# Designing a minibinder for the ATP synthase gamma chain

The target is the gamma chain of *Clostridium botulinum* ATP synthase, part of the enzyme's rotating central stalk. The binding site is mostly helical, with hydrophobic side chains lying among lysines and glutamates.

Target sequence: MGSAGLIEIKRRIKSVESTRKITNAMGLVATSKLRKTRKELFINKKFFEETEKIIEKLASTISQDDDSIYFKSNKSKYKLYILVSSDTGLCGSYNNTVVSYLDSLVRDEKENIKVITVGSKGLSYVKRIGLDTIADYVDIPDIPTVKEVKIVFESALKMYKDGEVSEINVAYLDFVSPVKQEPKAEKLLPIEKITSVPEEFITEPNSEEVLNNALNIHLKGKFRNILLSAKCSEQSSRMTAMNGATQNANDILDNLNLKYNRIRQQIITQEISEIVGGAEAQK

The starting binder, 91 residues long: SKKKKKITFISLIIKFVPILKKNGISEEDIQAFIYFALFFLEEIDDDDDDDDNLRGRRARTKVDDDDSSSSFTKSAVTILLLFFKQLLKKV

The predicted pose of the binder on its target:
């Protein structure tokens, strides 16, 4: 083994210590981002719930089947799926889980599926399962703003309004808790009929236009909720992956330190033996 | 005209938020109200069409803010008032 082996082990110890510092830091960052994103998810849910109540009131003033494109599906054979994935890796099985789920949902009809990806990591996964992407959106902030939501949603909405797709669906990893995330597909359009609450309203300009604008804002709130939930899931998955990597590094370091100490003792013992043997040969 | 509509809408928000605070509406509900208003402001602001925050995006599919912005603004104020009234009913 010799002193060259000790140098190699010590270099490996330093390398693993460096990696551990990085994974520990990344885990702490993910934990901090998760806390911030959960807070935004809570606020967005309140906004989304209030818009739902407004829609319930407005729905009482008009027929839902004939008055809005939001309730009526067109005859296109194509369904649109927005796949929400991450822009960066090191988040465990996060991206694979949601893409595998999409694959299971559309396995028998892939030729009739159009995909929009959100997040750069999803693009290659979607191509691998035989789906073609028609657009991709990357570098969405950890806290998506109304601008990012509008850009992505309006692209999908235009396709729906133009009759290119009969449905808009979103596949994402839904955040249940820091330890539980579930893949989910949620249909944004068409909207199912809403049980109305009888209430008298004076609307300006007209009830149909006010309802359509309220539906648009509601769907954007719903989509932002999905993006925020997916970001929470991403950070939870990254936190778990980084904590696991840090623990693996600790285990490796424990073993390397034991090996280092054993070899050091062997070298010392061998050096003593050589000195004693050399001294006896001279007498 | 878009600037005038934004200023008018913002001034309504500035007037409504203190009223919500005086009536004991939670900070979270006030933040939700503000966020609701932000969605309408983004819809009004079409000429702020630097579609540049997302890479690989369909940037030149300029949103067809098809409609008369006057009719949209009236609709937005109506919806904002409904949201405002709903929050006040909570207390």
């Amino acid at each position: 083994m010799g002193s060259a082996g000790l140098i190699e082990i010590k270099r490996r110890i330093k390398s693993v210590e460096s990696t551990r510092k990085i994974t520990n830091a990344m885990g702490l960052v993910a934990t901090s981002k998760l806390r911030k994103t959960r807070k935004e998810l809570f606020i967005n849910k309140k906004f989304f719930e209030e818009t739902e109540k407004i829609i319930e009131k407005l729905a009482s003033t008009i027929s839902q089947d004939d008055d809005s494109i939001y309730f009526k599906s067109n005859k296109s054979k194509y369904k649109l799926y927005i796949l929400v994935s991450s822009d960066t890796g090191l988040c465990g099985s996060y991206n694979n889980t949601v893409v595998s789920y999409l694959d299971s949902l559309v396995r028998d009809e892939k030729e009739n599926i159009k995909v929009i990806t959100v997040g750069s990591k999803g693009l290659s996964y979607v191509k691998r399962i035989g789906l073609d992407t028609i657009a991709d959106y990357v570098d969405i902030p950890d806290i998506p703003t109304v601008k990012e939501v509008k850009i992505v949603f309006e692209s999908a909405l235009k396709m729906y309004k133009d009759g290119e797709v009969s449905e808009i669906n979103v596949a994402y990893l839904d955040f249940v808790s820091p330890v539980k995330q579930e893949p989910k597909a949620e249909k944004l359009l068409p909207i199912e009929k809403i049980t109305s609450v009888p209430e008298e309203f004076i609307t300006e300009p007209n009830s149909e236009e006010v309802l359509n604008n309220a539906l648009n804002i509601h769907l954007k709130g719903k989509f932002r909720n999905i993006l925020l939930s997916a970001k929470c899931s991403e950070q939870s998955s990254r936190m778990t992956a980084m904590n696991g990597a840090t623990q693996n590094a600790n285990d490796i370091l424990d073993n390397l330190n034991l090996k280092y100490n054993r070899i050091r003792q062997q070298i010392i013992t061998q050096e003593i033996s050589e000195i004693v043997g050399g001294a006896e040969a001279q007498k | 005209s878009k600037k005038k509509k934004k200023i008018t809408f913002i001034s309504l928000i500035i007037k409504f938020v203190p009223i919500l605070k005086k009536n004991g509406i939670s900070e979270e509900d006030i933040q939700a109200f503000i966020y609701f208003a932000l969605f309408f402001l983004e819809e009004i602001d079409d000429d702020d069409d630097d579609d540049d925050n997302l890479r690989g995006r369909r940037a030149r599919t300029k949103v067809d803010d098809d409609d008369s912005s006057s009719s949209f603004t009236k609709s937005a104020v109506t919806i904002l008032l409904l949201f405002f009234k709903q929050l006040l009913k909570k207390v």

The binder meets the site mainly through its second and third helices. All structures and outcomes here are computed predictions, untested by experiment. Each mutant of the binder is compared with the reference, the best design up to that point.

## The contact faces of helices 2 and 3

Q: Ser75, in binder helix 3, hydrogen-bonds to target Asn213. What follows from mutating Ser75 to Tyr?

A: The mutation is predicted to impair binding severely and is discarded. The mutant cannot be placed reliably on the target, so its contacts are unknown. The ring may be too large for the space serine occupies.

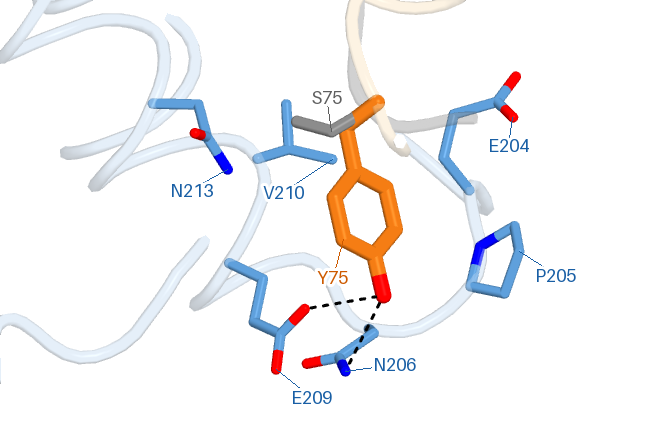
Ser75 to Tyr, with the old side chain gray, the new one orange, and target residues including Glu209, Val210 and Asn213 blue. These views use one predicted model apiece and draw its polar contacts as dashes; the text counts only contacts that most of the models share.

Q: Glu43, in binder helix 2, forms salt bridges with target Lys150 and Lys220 but lies near target Glu154. What if we reverse its charge, Glu43 to Lys?

A: Computed binding is about the same, and the reference stands. The lysine finds no lasting partner. Relief from repulsion by Glu154 may offset the lost salt bridges.

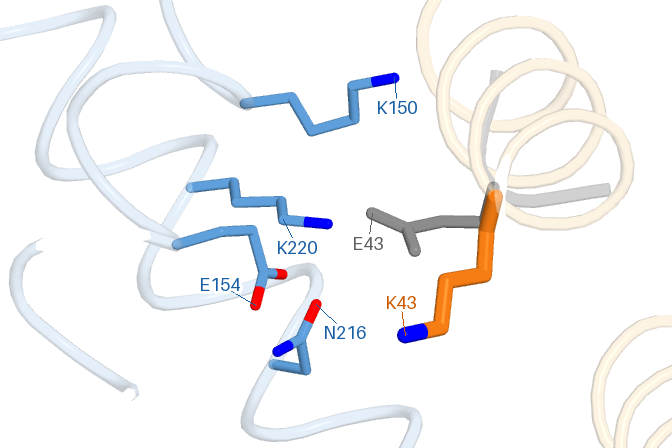
Glu43 to Lys, with target Lys150, Glu154 and Lys220.

Q: Binder Leu38, also in helix 2, only grazes target Val146. How does Leu38 to Glu fare?

A: It is predicted to improve binding and becomes the reference. Glutamate likewise just brushes Val146. Elsewhere, binder Ser75 gains contact with target Val210, and binder Tyr35 leaves target Arg224. These contacts do not clearly explain the gain, though a charged group may suit this peripheral position.

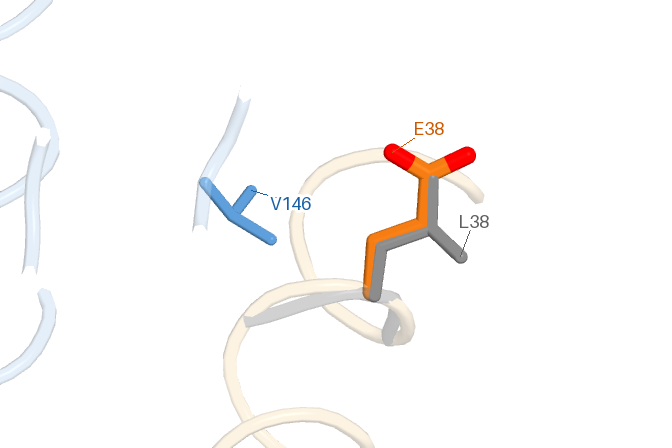
Leu38 to Glu, with target Val146.

Q: Binder Phe39 rests against target Phe47, Val146, Val149, Ile217 and Lys220. What does Phe39 to Met do?

A: Predicted binding hardly moves, so phenylalanine stays. Methionine still reaches Val146, Ile217 and Lys220, suggesting that a flexible hydrophobic chain can do much of the ring's work.

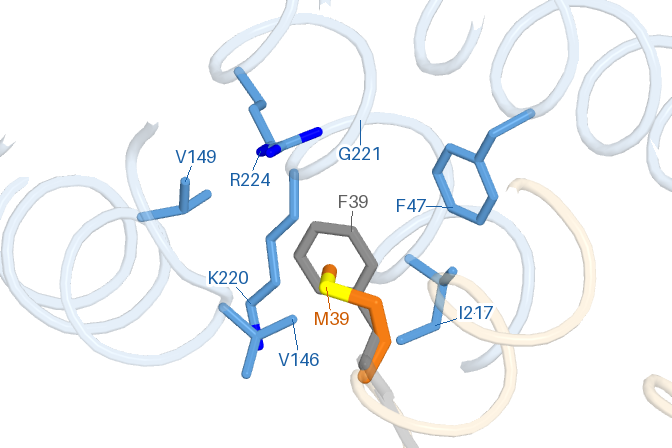
Phe39 to Met, with target residues including Phe47, Val146, Ile217 and Lys220.

Q: Binder Glu43 still pairs with target Lys150 and Lys220. What about Glu43 to Leu?

A: Computed binding goes down, and glutamate is retained. Leucine touches target Val146 and Lys220, and its backbone hydrogen-bonds to Lys150, while binder Glu28, Gln31 and Ala32 lose some packing. Since lysine is tolerated here, lost salt bridges alone seem an insufficient reason. A nonpolar group may sit poorly among these charges.

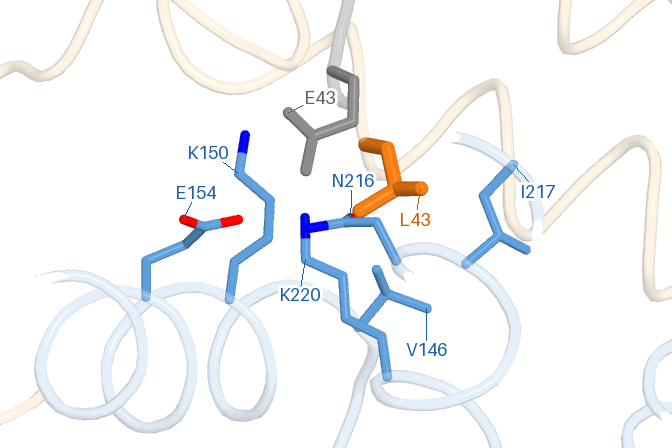
Glu43 to Leu, with target residues including Val146, Lys150 and Lys220.

## The connecting loop and helix 2

Q: Binder Arg55 lies in the loop between these helices and has no persistent target contact. What comes of Arg55 to Val?

A: The calculation shows no real preference, and the reference stays. Valine has no steady partner either, which probably explains the indifference.

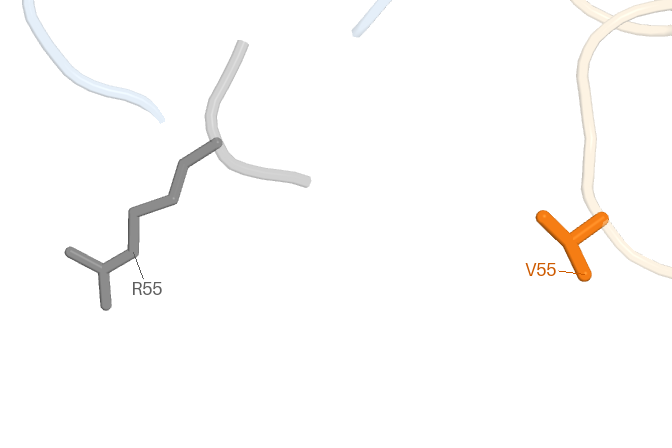
Arg55 to Val, with the old binder overlaid on the new pose and no target residue near enough to draw.

Q: And if that unengaged loop residue keeps its positive charge, with Arg55 to Lys?

A: Computed binding is essentially level, so arginine remains. Lysine also makes no lasting contact, suggesting that charge matters little here.

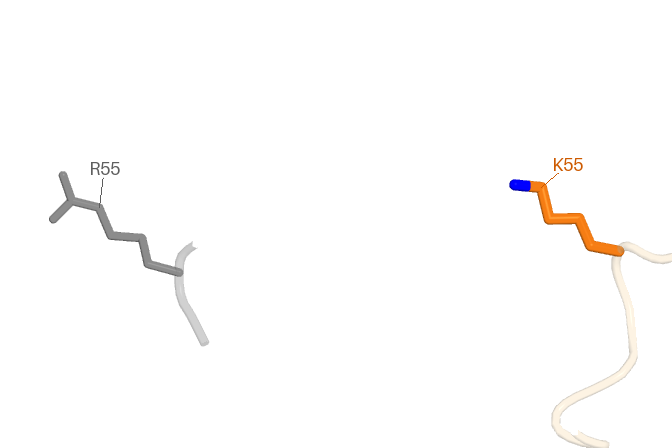
Arg55 to Lys, with the old binder superimposed on the new pose and no target residue in range.

Q: In the current reference, binder Tyr35 on helix 2 hydrogen-bonds to target Glu40 and touches target Ile43, Asn44 and Phe47. What do you expect from Tyr35 to Leu?

A: This mutation is predicted to boost binding and joins Glu38 in the new reference. Leucine keeps Asn44 and Phe47, giving up Ile43 and the hydrogen bond. A compact hydrophobic group may fit more easily, and a hydrogen bond that competes with water can be worth little.

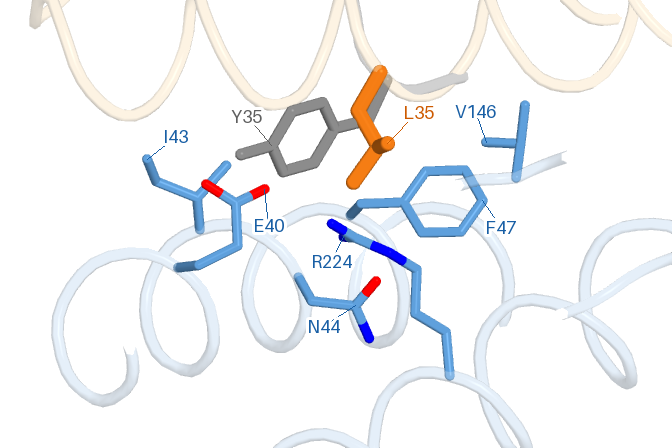
Tyr35 to Leu, with target residues including Glu40, Ile43, Asn44 and Phe47.

Q: Binder Glu42 lies against target Val146, Lys147 and Lys150, and its backbone hydrogen-bonds to Lys150. What happens with Glu42 to Ser?

A: Little changes in predicted binding, and the mutation is not kept. Serine retains only the backbone hydrogen bond, so glutamate's side-chain packing probably contributes little.

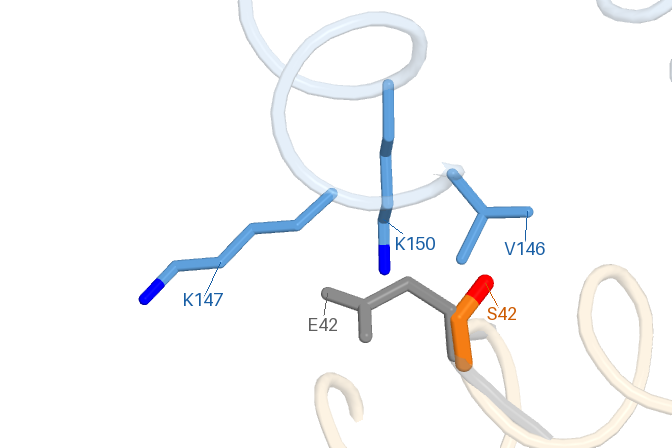
Glu42 to Ser, with target Val146, Lys147 and Lys150.

Q: Back in the loop, binder Arg55 still lacks a regular partner. Does trimming it, Arg55 to Ala, matter?

A: Computed binding holds steady, as does the reference. Alanine forms no stable contact. Together with valine and lysine, it suggests that this side chain lies outside the working interface.

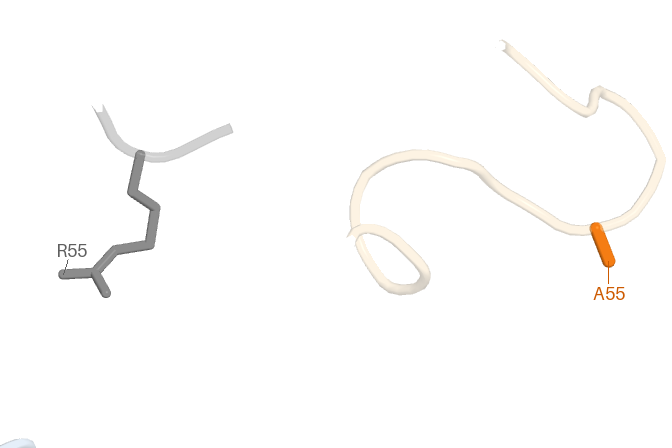
Arg55 to Ala, with the old binder laid over the new pose and no target residue close enough to show.

## The hydrophobic surface and its surroundings

Q: Binder Phe39 now contacts target Phe47, Val146, Ile217 and Lys220. How does the calculation treat Phe39 to Glu?

A: It is strongly disfavored, and phenylalanine stays. Glutamate touches only Ile217 and Lys220, and binder Glu42 loses its backbone hydrogen bond to target Lys150. Methionine also gives up Phe47 yet is tolerated, so the likely cost is burying a charge among hydrophobic groups, even with a lysine nearby.

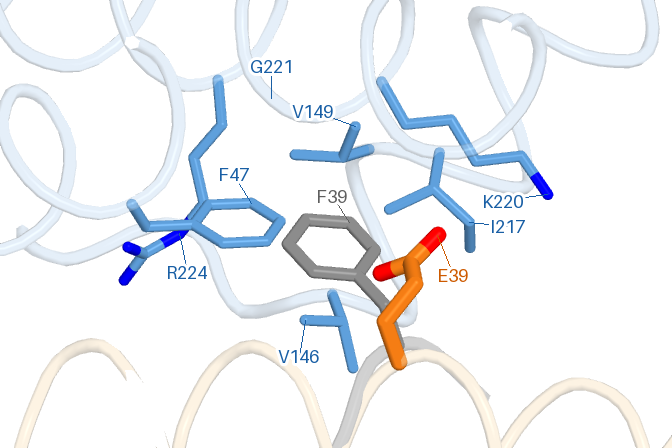
Phe39 to Glu, with target residues including Phe47, Val146, Ile217 and Lys220.

Q: On helix 3, binder Leu82 leans on target Ile54 and Phe201. What is the effect of Leu82 to Gln?

A: The prediction is roughly neutral, leaving leucine in place. Glutamine keeps both contacts, while binder Thr78 gains target Val210 and binder Lys89 pairs with target Glu199. Glutamine's methylene groups may supply enough packing.

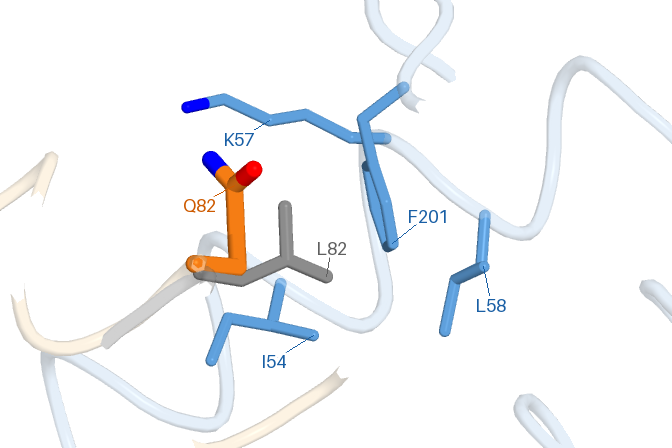
Leu82 to Gln, with target Ile54, Lys57, Leu58 and Phe201.

Q: Binder Arg57, in the loop, makes no sustained contact with the target. Where does Arg57 to Lys lead?

A: Predicted binding is much the same, and the reference is unchanged. The new lysine is similarly unengaged, which may be why. A salt bridge appears between binder Lys74 and target Glu204 without evident benefit.

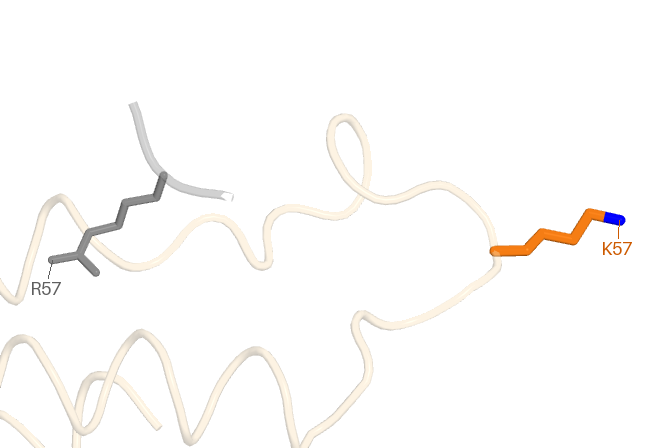
Arg57 to Lys, with the old binder overlaid on the new pose and no target residue within drawing range.

Q: Binder Phe36, on helix 2, sits against target Phe47, Thr51 and Ile217. What would Phe36 to Leu do?

A: Computed binding goes up, making this mutant the reference. Leucine touches only Phe47. Elsewhere, binder Glu28 gains target Ile43 and binder Thr78 gains target Val210, while binder Ile79 loses target Ile54. The smaller side chain may let the helices settle better, but the contacts alone do not establish why.

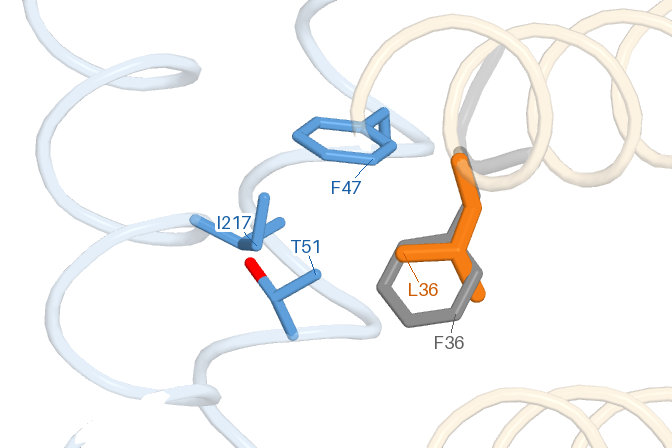
Phe36 to Leu, with target Phe47, Thr51 and Ile217.

Q: One helical turn along, binder Phe40 presses on target Ile217. How about Phe40 to Asp?

A: The mutation is predicted to diminish binding and is dropped. Aspartate scarcely reaches Ile217, and binder Phe39 and Glu42 lose contact with target Val149 and Val146, respectively. A short, charged side chain probably covers this nonpolar surface poorly.

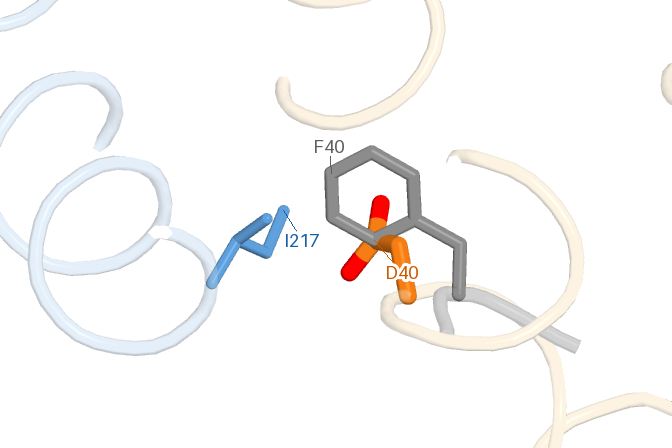
Phe40 to Asp, with target Ile217.

## The whole interface

The best design combines Leu38 to Glu, Tyr35 to Leu and Phe36 to Leu, and the calculation favors it over the start by a large margin.

Its sequence: SKKKKKITFISLIIKFVPILKKNGISEEDIQAFILLAEFFLEEIDDDDDDDDNLRGRRARTKVDDDDSSSSFTKSAVTILLLFFKQLLKKV

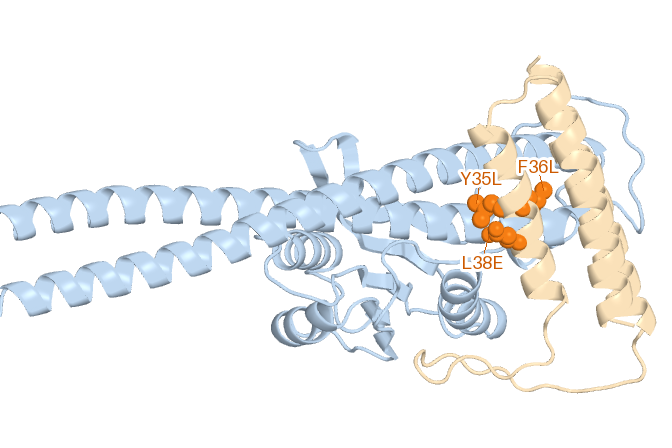
The final complex, with the target pale blue, the binder pale orange and the side chains that differ from the start as orange spheres.

The predictions favor a hydrophobic face on binder helix 2, covering target Phe47, Val146, Val149 and Ile217. Binder position 39 needs a sizable nonpolar residue, phenylalanine or methionine, and position 40 prefers phenylalanine to aspartate. At 35 and 36, leucine is favored over the original aromatic rings despite touching less of the target.

Along that face's edge, the calculation prefers glutamate to leucine at 38 and 43, and accepts lysine at 43. Helix 3 extends the interface across target Ile54, Val210 and Asn213, with small, polar serine preferred to tyrosine at binder position 75. Binder positions 42, 55, 57 and 82 tolerate the substitutions tried. The changes to avoid, by these predictions, are acidic residues at 39 or 40, leucine at 43 and a bulky ring at 75.